Engineer: A glutamate on one strand of our target, a CYTH domain-containing protein from Kitasatospora, meets both the first strand and the helix of a 69-residue minibinder.

Target: MGTERERKFLVTGEDWRAEAVSAHRIRQGFLSRDLERVVRIRVVDDRAGYLTVKGARSGISRPEYEYPIPVADAIEMLDRMCLPGRIDKVRHVCGADGYQLTVDEFGGVHQGLLLAEVEYDEGVTDAVLPGWLGTEVTDDDRYSNAVLAAGAVPGAAGAPEPTRGSRS

Starting binder: MVLSHRIFPIYPNGILVLFAVEVYEEGGEIKARIEQLNEPDLDEALRRKVERRIRRKVRREIERVREMR

Structure prediction before any mutation:
């Protein structure tokens, strides 16, 4: 069932902008990229901060703990404590029936990268997705937050990205 | 004992609704506590959509936690 999990796609062109109805700036970085103890700091719209801790895998899953934290603390941690490498993106929310659809518009070293995420409503198996979705990269770890934050070079600005591992 | 705690965004028609979901074990049973973190104005249809979406996320998170054990 391809609709029981979040799906991720590359996006090209500008047609998606007509469907966007809200936007949120996201900045994030890592205090640890150790796979046994991933620690991430995220700031949304300079108004909300979050701390995420992920433990080592147990089978195919890993423990996850995410909590709101004071935004001033999150900003200080991003500015002074996180490892080198940042994600700076605008998350655009698109209007859609039968699913949630976002387009992440990356800035900084990944400027030009557009990633869409689709999450289906319960019981939906046949919703029509927009024609502007490109290559599916759901299982490509190169498009994970951790890999992108480390500054991997995806290619020339504006060019389609090769398939990479990505989990966010 | 807390087994996971996650923040789930839901975007009904572009309106952000945030939930904290704590999955825990008590008396040998896995349970969940759900807290809505913000209170946007939603009409009845959007409230029902949010309810269905968060219920799905909670069910899947409980399944994920069971698979870790």
């Amino acid at each position: 069932m391809g609709t029981e999990r979040e799906r991720k796609f590359l996006v090209t062109g500008e047609d998606w902008r007509a469907e966007a109805v809200s936007a949120h700036r996201i900045r994030q970085g890592f205090l640890s990229r150790d796979l046994e103890r991933v620690v991430r700091i995220r700031v949304v719209d300079d108004r909300a901060g979050y701390l995420t801790v992920k433990g080592a895998r147990s089978g195919i899953s890993r423990p996850e703990y995410e909590y709101p934290i004071p935004v001033a603390d999150a900003i200080e941690m991003l500015d002074r404590m996180c490892l080198p490498g940042r994600i700076d993106k605008v998350r655009h929310v698109c209007g859609a029936d039968g699913y949630q659809l976002t387009v992440d518009e990356f800035g900084g070293v990944h400027q030009g990268l557009l990633l869409a995420e689709v999450e289906y409503d319960e019981g939906v198996t046949d919703a029509v997705l927009p024609g502007w979705l490109g290559t599916e990269v759901t299982d490509d770890d190169r498009y994970s937050n951790a890999v992108l934050a480390a500054g991997a070079v995806p290619g020339a600005a504006g060019a389609p990205e090769p398939t990479r591992g990505s989990r966010s | 004992m807390v087994l996971s705690h996650r923040i789930f965004p839901i975007y009904p028609n572009g309106i952000l609704v945030l939930f904290a979901v704590e999955v825990y074990e008590e008396g040998g049973e896995i349970k969940a506590r759900i807290e809505q973190l913000n209170e946007p104005d939603l009409d009845e249809a959007l409230r029902r959509k949010v309810e269905r979406r968060i219920r799905r996320k909670v069910r899947r998170e409980i399944e994920r936690v069971r698979e870790m054990r």

Analyst: All structures and binding effects here are computed predictions, not laboratory measurements. Each step alters the baseline, the best binder so far.

Engineer: First is p.Arg6Lys + p.Arg53Thr. Strand residue Arg6 pairs with target Glu64, helix residue Arg53 with target Asp121. How does the variant fare in prediction?

Analyst: Far worse, with no reliable placement. Disturbed salt bridges may be responsible, but neither substitution is isolated.

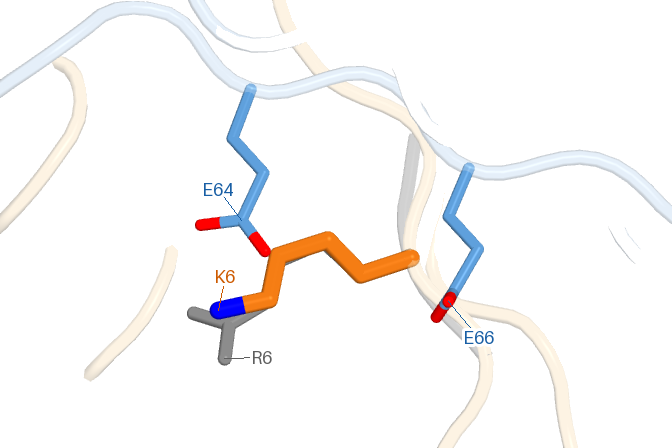
p.Arg6Lys near target Glu64 and Glu66, with the old side chain gray, the new orange and target residues blue. In every panel, a dashed line is a polar contact in that particular model; some don't hold up in repeat predictions, and the text doesn't count them.

Engineer: In p.Ser4Glu + p.Arg53Tyr + p.Arg60Ala + p.Met68Phe, Ser4 grazes target Glu64, the arginines pair with target Asp121 and Glu4, and Met68 rests against a target loop. Does predicted binding weaken or strengthen?

Analyst: It weakens sharply, leaving the pose uncertain. Losing positive charge probably suits this acidic surface poorly.

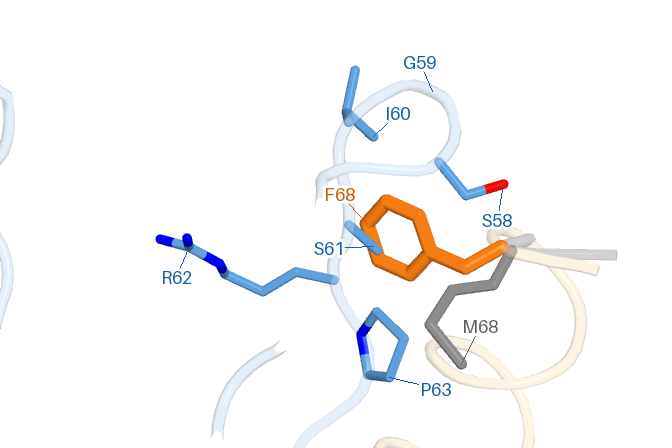
p.Met68Phe overlaid on the earlier pose, near target Ser61, Arg62 and Pro63.

Engineer: On the helix, Lys49 skims target Asp97, Arg56 and Lys57 pair with target Glu119, and Met68 meets that loop. Is modelled binding up, down or flat after p.Lys49Glu + p.Arg56Glu + p.Lys57His + p.Met68Thr?

Analyst: Far down, without a dependable pose. The new glutamates may repel the target's acids.

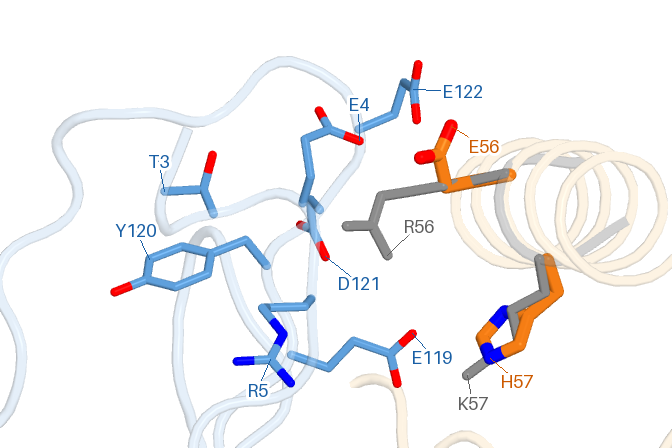
p.Arg56Glu + p.Lys57His overlaid on the earlier pose, near target Glu119 and Glu122.

Engineer: Next is p.His5Val + p.Leu16Gln. His5 pairs backbones with target Glu64 and Glu66 and leans on target Tyr67; loop residue Leu16 brushes target His24. How does the prediction compare?

Analyst: Far worse, with no settled placement. Valine can make the same backbone bonds, so a side chain at either position probably matters.

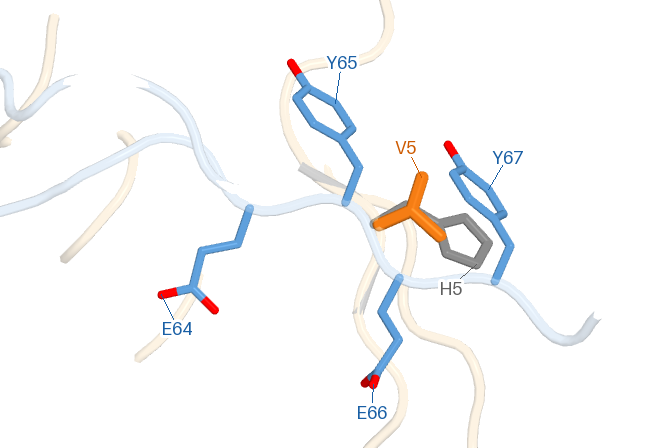
p.His5Val overlaid on the earlier pose, along target Glu64 through Tyr67.

Engineer: Does p.Leu3Gln + p.Arg56Ala + p.Arg60Pro + p.Glu67Tyr weaken or strengthen predicted binding? Leu3's backbone bonds to target Tyr65, the arginines pair with target Glu119 and Glu4, and Glu67 grazes target Ser61.

Analyst: It weakens greatly, and no clear pose emerges. Charge loss is a plausible cause, and proline may also distort the helix.

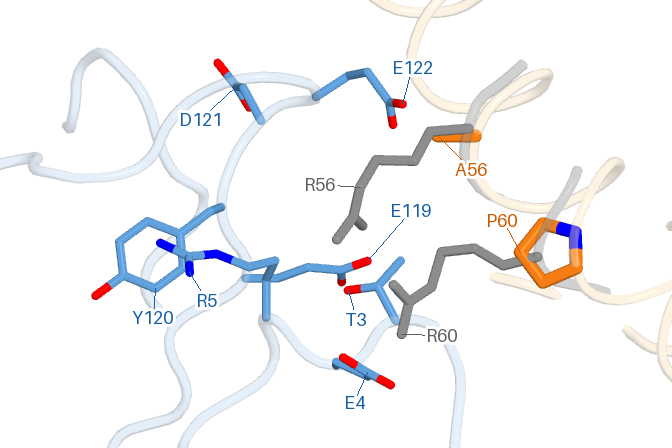
p.Arg56Ala + p.Arg60Pro near target Glu4, Glu119 and Glu122.

Engineer: Take p.His5Arg + p.Asn13Gly + p.Asp43Ser + p.Lys49Arg. His5 lines the target strand, Asn13 and Lys49 skim target Val21 and Asp97, and Asp43 has no stable contact. Up, down or flat?

Analyst: Predicted binding is down, with a pose too uncertain to explain why. The starting design remains the baseline.

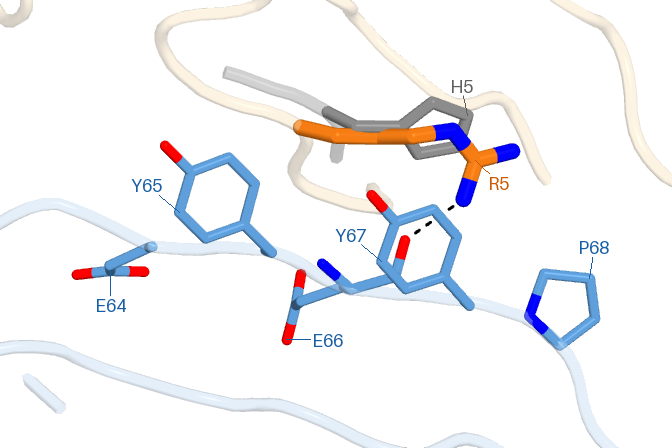
p.His5Arg beside target Glu64 through Pro68.

Engineer: How does p.Pro9Glu + p.Met68Leu fare? Strand residue Pro9 brushes target Gln100; Met68 covers target Ser61 through Pro63, its backbone bonded to target Ser58.

Analyst: Better in prediction, so both carry forward. Glu9 forms salt bridges with target Arg42 and Arg91, while Leu68 keeps the packing but loses the bond. Replacing a strand proline with a residue that reaches this basic patch may help, though leucine could contribute.

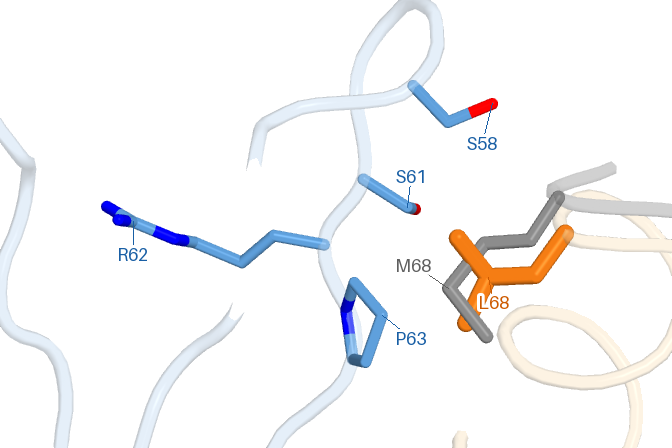
p.Met68Leu near target Ser58, Ser61, Arg62 and Pro63.

Engineer: With Glu9 holding those arginines and Ile10 grazing target Gln100, does p.Glu9Asp + p.Ile10Leu weaken or strengthen modelled binding?

Analyst: Neither; it's about steady, and the baseline stays. The shorter Asp9 retains only target Arg91, and Leu10 remains peripheral. Bridging both arginines appears unnecessary.

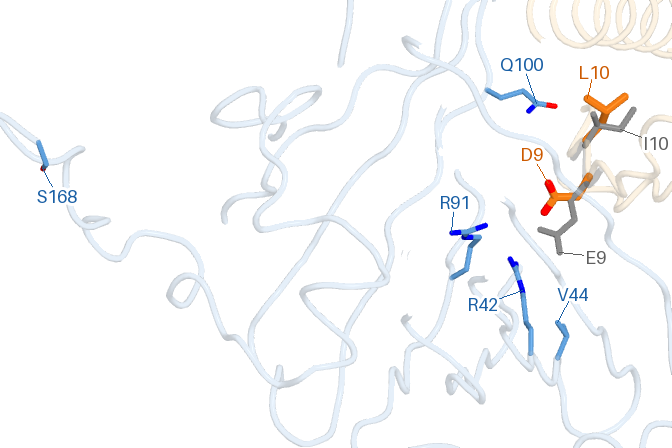
p.Glu9Asp + p.Ile10Leu near target Arg42, Arg91 and Gln100.

Engineer: And p.Glu9Tyr, replacing the same salt-bridging glutamate: up, down or flat?

Analyst: Roughly flat in prediction, so Glu9 stays. Tyr9 hydrogen-bonds to target Arg42 and lies against target Val44, which may offset the lost charge pairing.

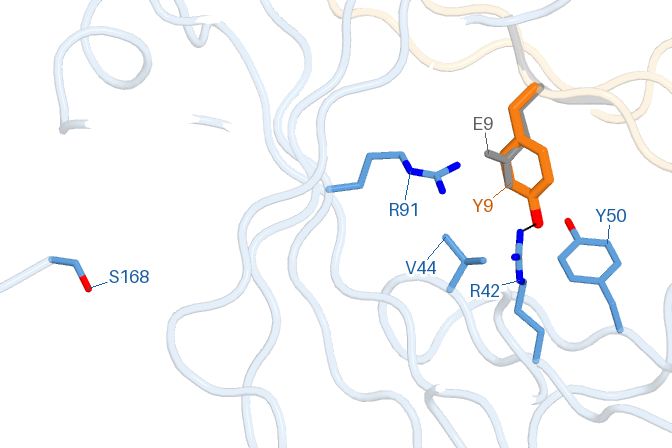
p.Glu9Tyr near target Arg42, Val44 and Arg91.

Engineer: In p.Arg60Lys + p.Glu63Asn, Arg60 currently contacts target Glu4 and Glu119, and Glu63 touches target Met1. How does it fare?

Analyst: About equally in prediction, and neither is kept. Asn63 loses contact, but Lys60 preserves the bond to target Glu4's backbone and the bridge to target Glu119. Either positive side chain seems adequate.

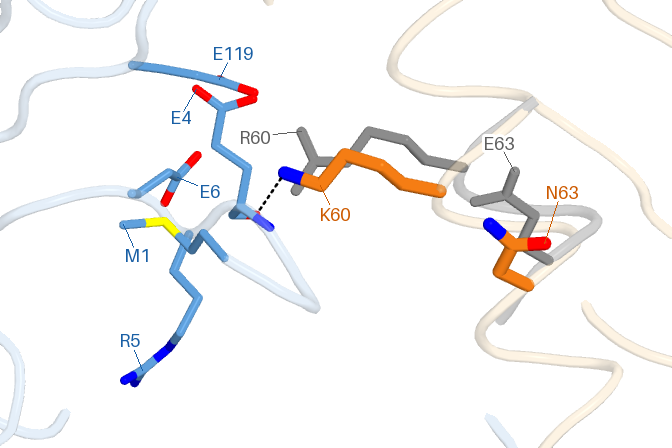
p.Arg60Lys + p.Glu63Asn near target Met1, Glu4 and Glu119.

Engineer: In the binder's loop, Gly14's backbone bonds to target Ser22 and Leu16 rests on target His24. Does p.Gly14Leu + p.Leu16Ile weaken or strengthen predicted binding?

Analyst: It weakens. Ile16 keeps its contact, but Leu14 trades the bond for packing against target Val21, and binder Glu9 loses target Arg91. The loop may need glycine's flexibility.

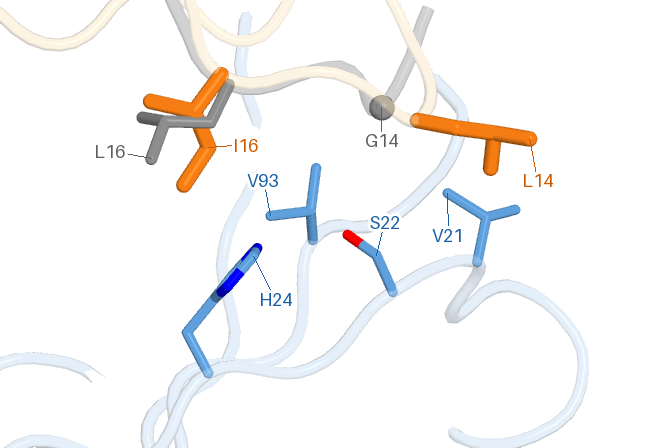
p.Gly14Leu + p.Leu16Ile near target Val21, Ser22 and His24.

Engineer: Now p.His5Arg alone, where histidine bonds to target Glu64 and Glu66 and touches target Tyr67. Up, down or flat?

Analyst: Far up in prediction, making a new baseline. Arg5 keeps the same contacts, so they don't explain the gain. Elsewhere, binder Glu9 gains target Tyr50, and binder Tyr11 trades target Thr102 for target His24. Positive charge may suit this acidic strand; the earlier loss with Arg5 presumably reflects its companion substitutions or the different baseline.

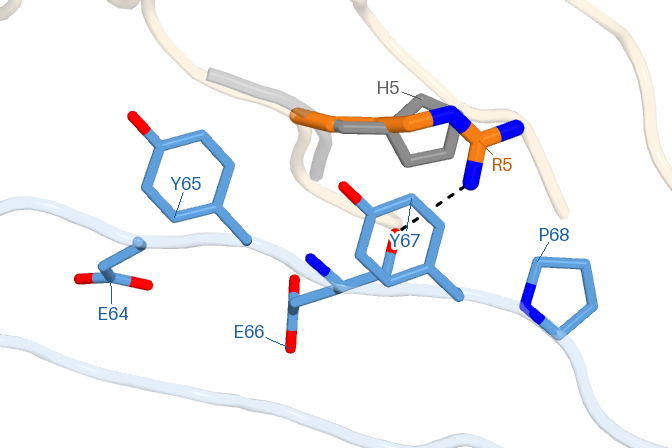
p.His5Arg beside target Glu64 through Pro68.

Engineer: How does p.Arg5Lys + p.Arg64Trp fare? Arg5 lines that strand, and helix residue Arg64 bonds to target Arg62's backbone.

Analyst: Worse in prediction. Lys5 keeps the strand pairing and adds target Tyr65, but loses the side-chain bond to target Glu66's backbone. Trp64 only skims the target loop. Either lost bond could matter.

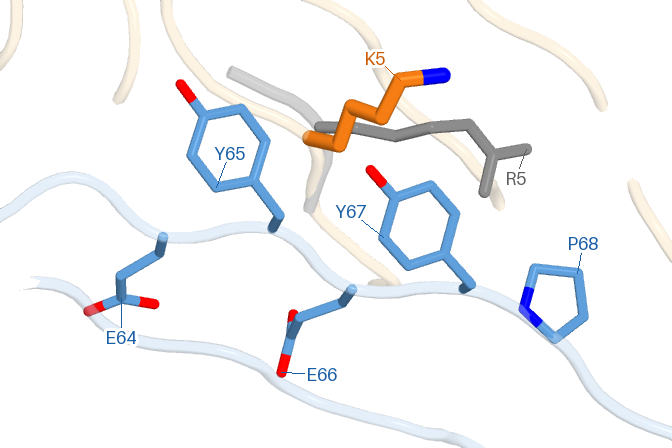
p.Arg5Lys near target Tyr65, Glu66 and Tyr67.

Engineer: Consider p.Ser4Ala + p.Lys31Arg + p.Leu37Pro + p.Arg59Lys. Ser4 grazes the target strand, Lys31 lacks stable contact, Leu37 brushes target Pro68, and Arg59 pairs with target Glu122. Weaker or stronger?

Analyst: Predicted binding weakens. Pro37 and Lys59 lose contact, and binder Arg56 and Lys57 lose salt bridges too. A looser helix is a possible cause.

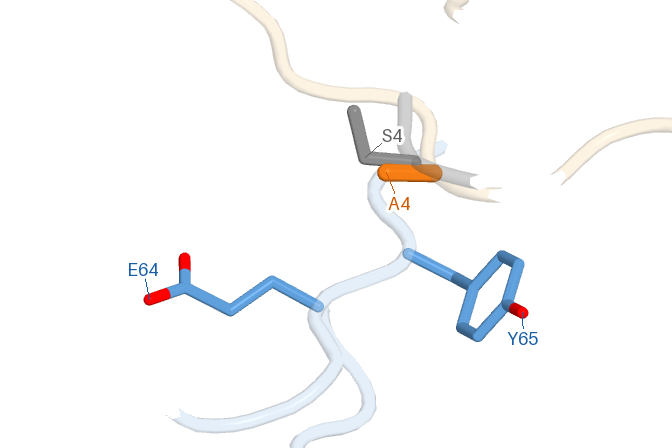
p.Ser4Ala near target Glu64 and Tyr65.

Engineer: Strand residue Ile7 nestles against target Tyr50 and Glu66 through Pro68, while Leu16 now just brushes target His24. Up, down or flat after p.Ile7Val + p.Leu16Tyr?

Analyst: Far down in prediction. Val7 loses target Tyr67 and Pro68, Tyr16 settles against target His24, and binder Glu9 loses target Tyr50. Thinner hydrophobic packing or a bulkier loop could be responsible.

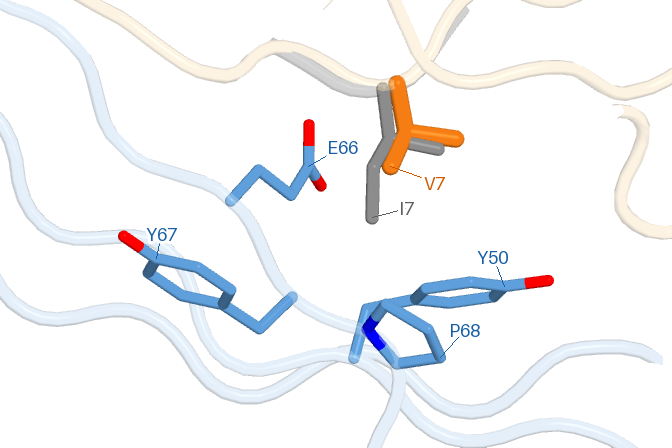
p.Ile7Val near target Tyr50, Tyr67 and Pro68.

Engineer: How does p.Val2Thr + p.Leu18Ala + p.Pro40Val + p.Glu44Pro fare? Val2 grazes target Tyr65, Leu18 on the second strand meets target Tyr50, and the others lack stable contacts.

Analyst: Better in prediction, and all carry forward. Binder Thr2 and Arg5 lie against target Tyr65, while binder Arg6 gains target Glu66 and binder Tyr11 bonds to target Arg91. Ala18 scarcely reaches its old partner. The strand may reseat favorably, though no substitution is isolated. Binder Ile7 loses target Tyr67 and Pro68 here too, so those contacts seem dispensable.

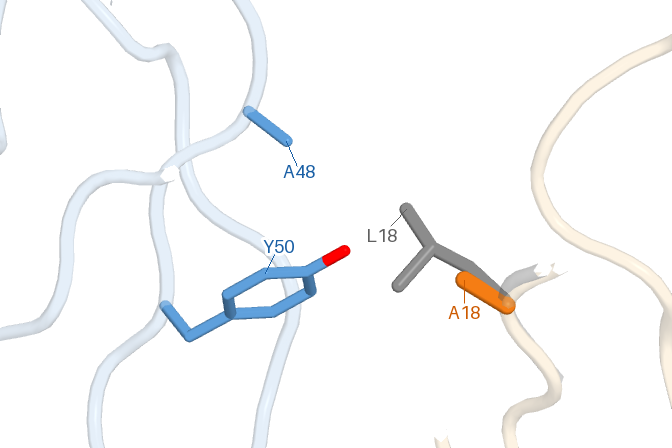
p.Leu18Ala near target Ala48 and Tyr50.

Engineer: Arg53 hydrogen-bonds to target Gln100 and pairs with target Asp121. Does p.Arg53Lys weaken or strengthen modelled binding?

Analyst: Neither; it's about steady, and Arg53 stays. Lys53 only grazes both partners, suggesting that nearby positive charge may suffice.

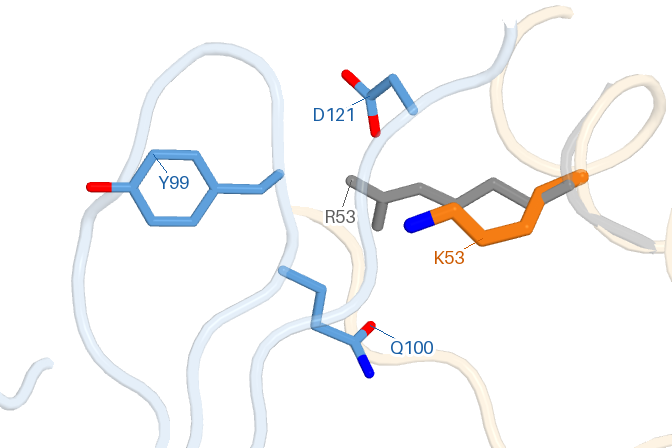
p.Arg53Lys near target Gln100 and Asp121.

Engineer: Which design is best overall?

Analyst: The one carrying p.Val2Thr + p.His5Arg + p.Pro9Glu + p.Leu18Ala + p.Pro40Val + p.Glu44Pro + p.Met68Leu. It is predicted to be far better than the start, with a confidently modelled interface.

Final binder: MTLSRRIFEIYPNGILVAFAVEVYEEGGEIKARIEQLNEVDLDPALRRKVERRIRRKVRREIERVRELR

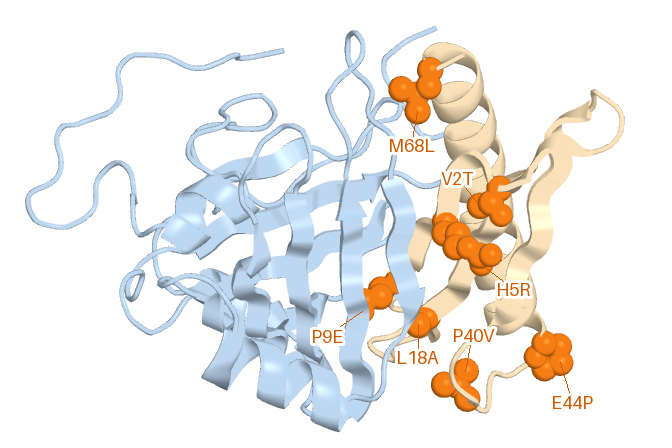
The final complex, with the target pale blue, the binder pale orange and side chains that differ from the start as orange spheres.

Engineer: What does this target want from a binder?

Analyst: The predictions favor a strand paired with target Glu64 and Glu66, carrying Arg5, the clearest single gain, beside positive Arg6 and hydrophobic Ile7. Binder position 9 accepts glutamate, aspartate or tyrosine facing the target's arginines. In the binder's loop, Tyr11 lies against target Val93 and Gln100, and Gly14 offers its backbone to target Ser22.

They also favor a positive helix face, with Arg53, Arg56, Lys57, Arg59 and Arg60 toward the target's acids; lysine is tolerated at 53 and 60. Binder Arg64 and Leu68 supply hydrogen bonding and packing at the target loop. The cautions rest on combined substitutions: avoid removing or reversing the helix's charge, placing proline within its contact face, or crowding the loop at binder positions 14 and 16.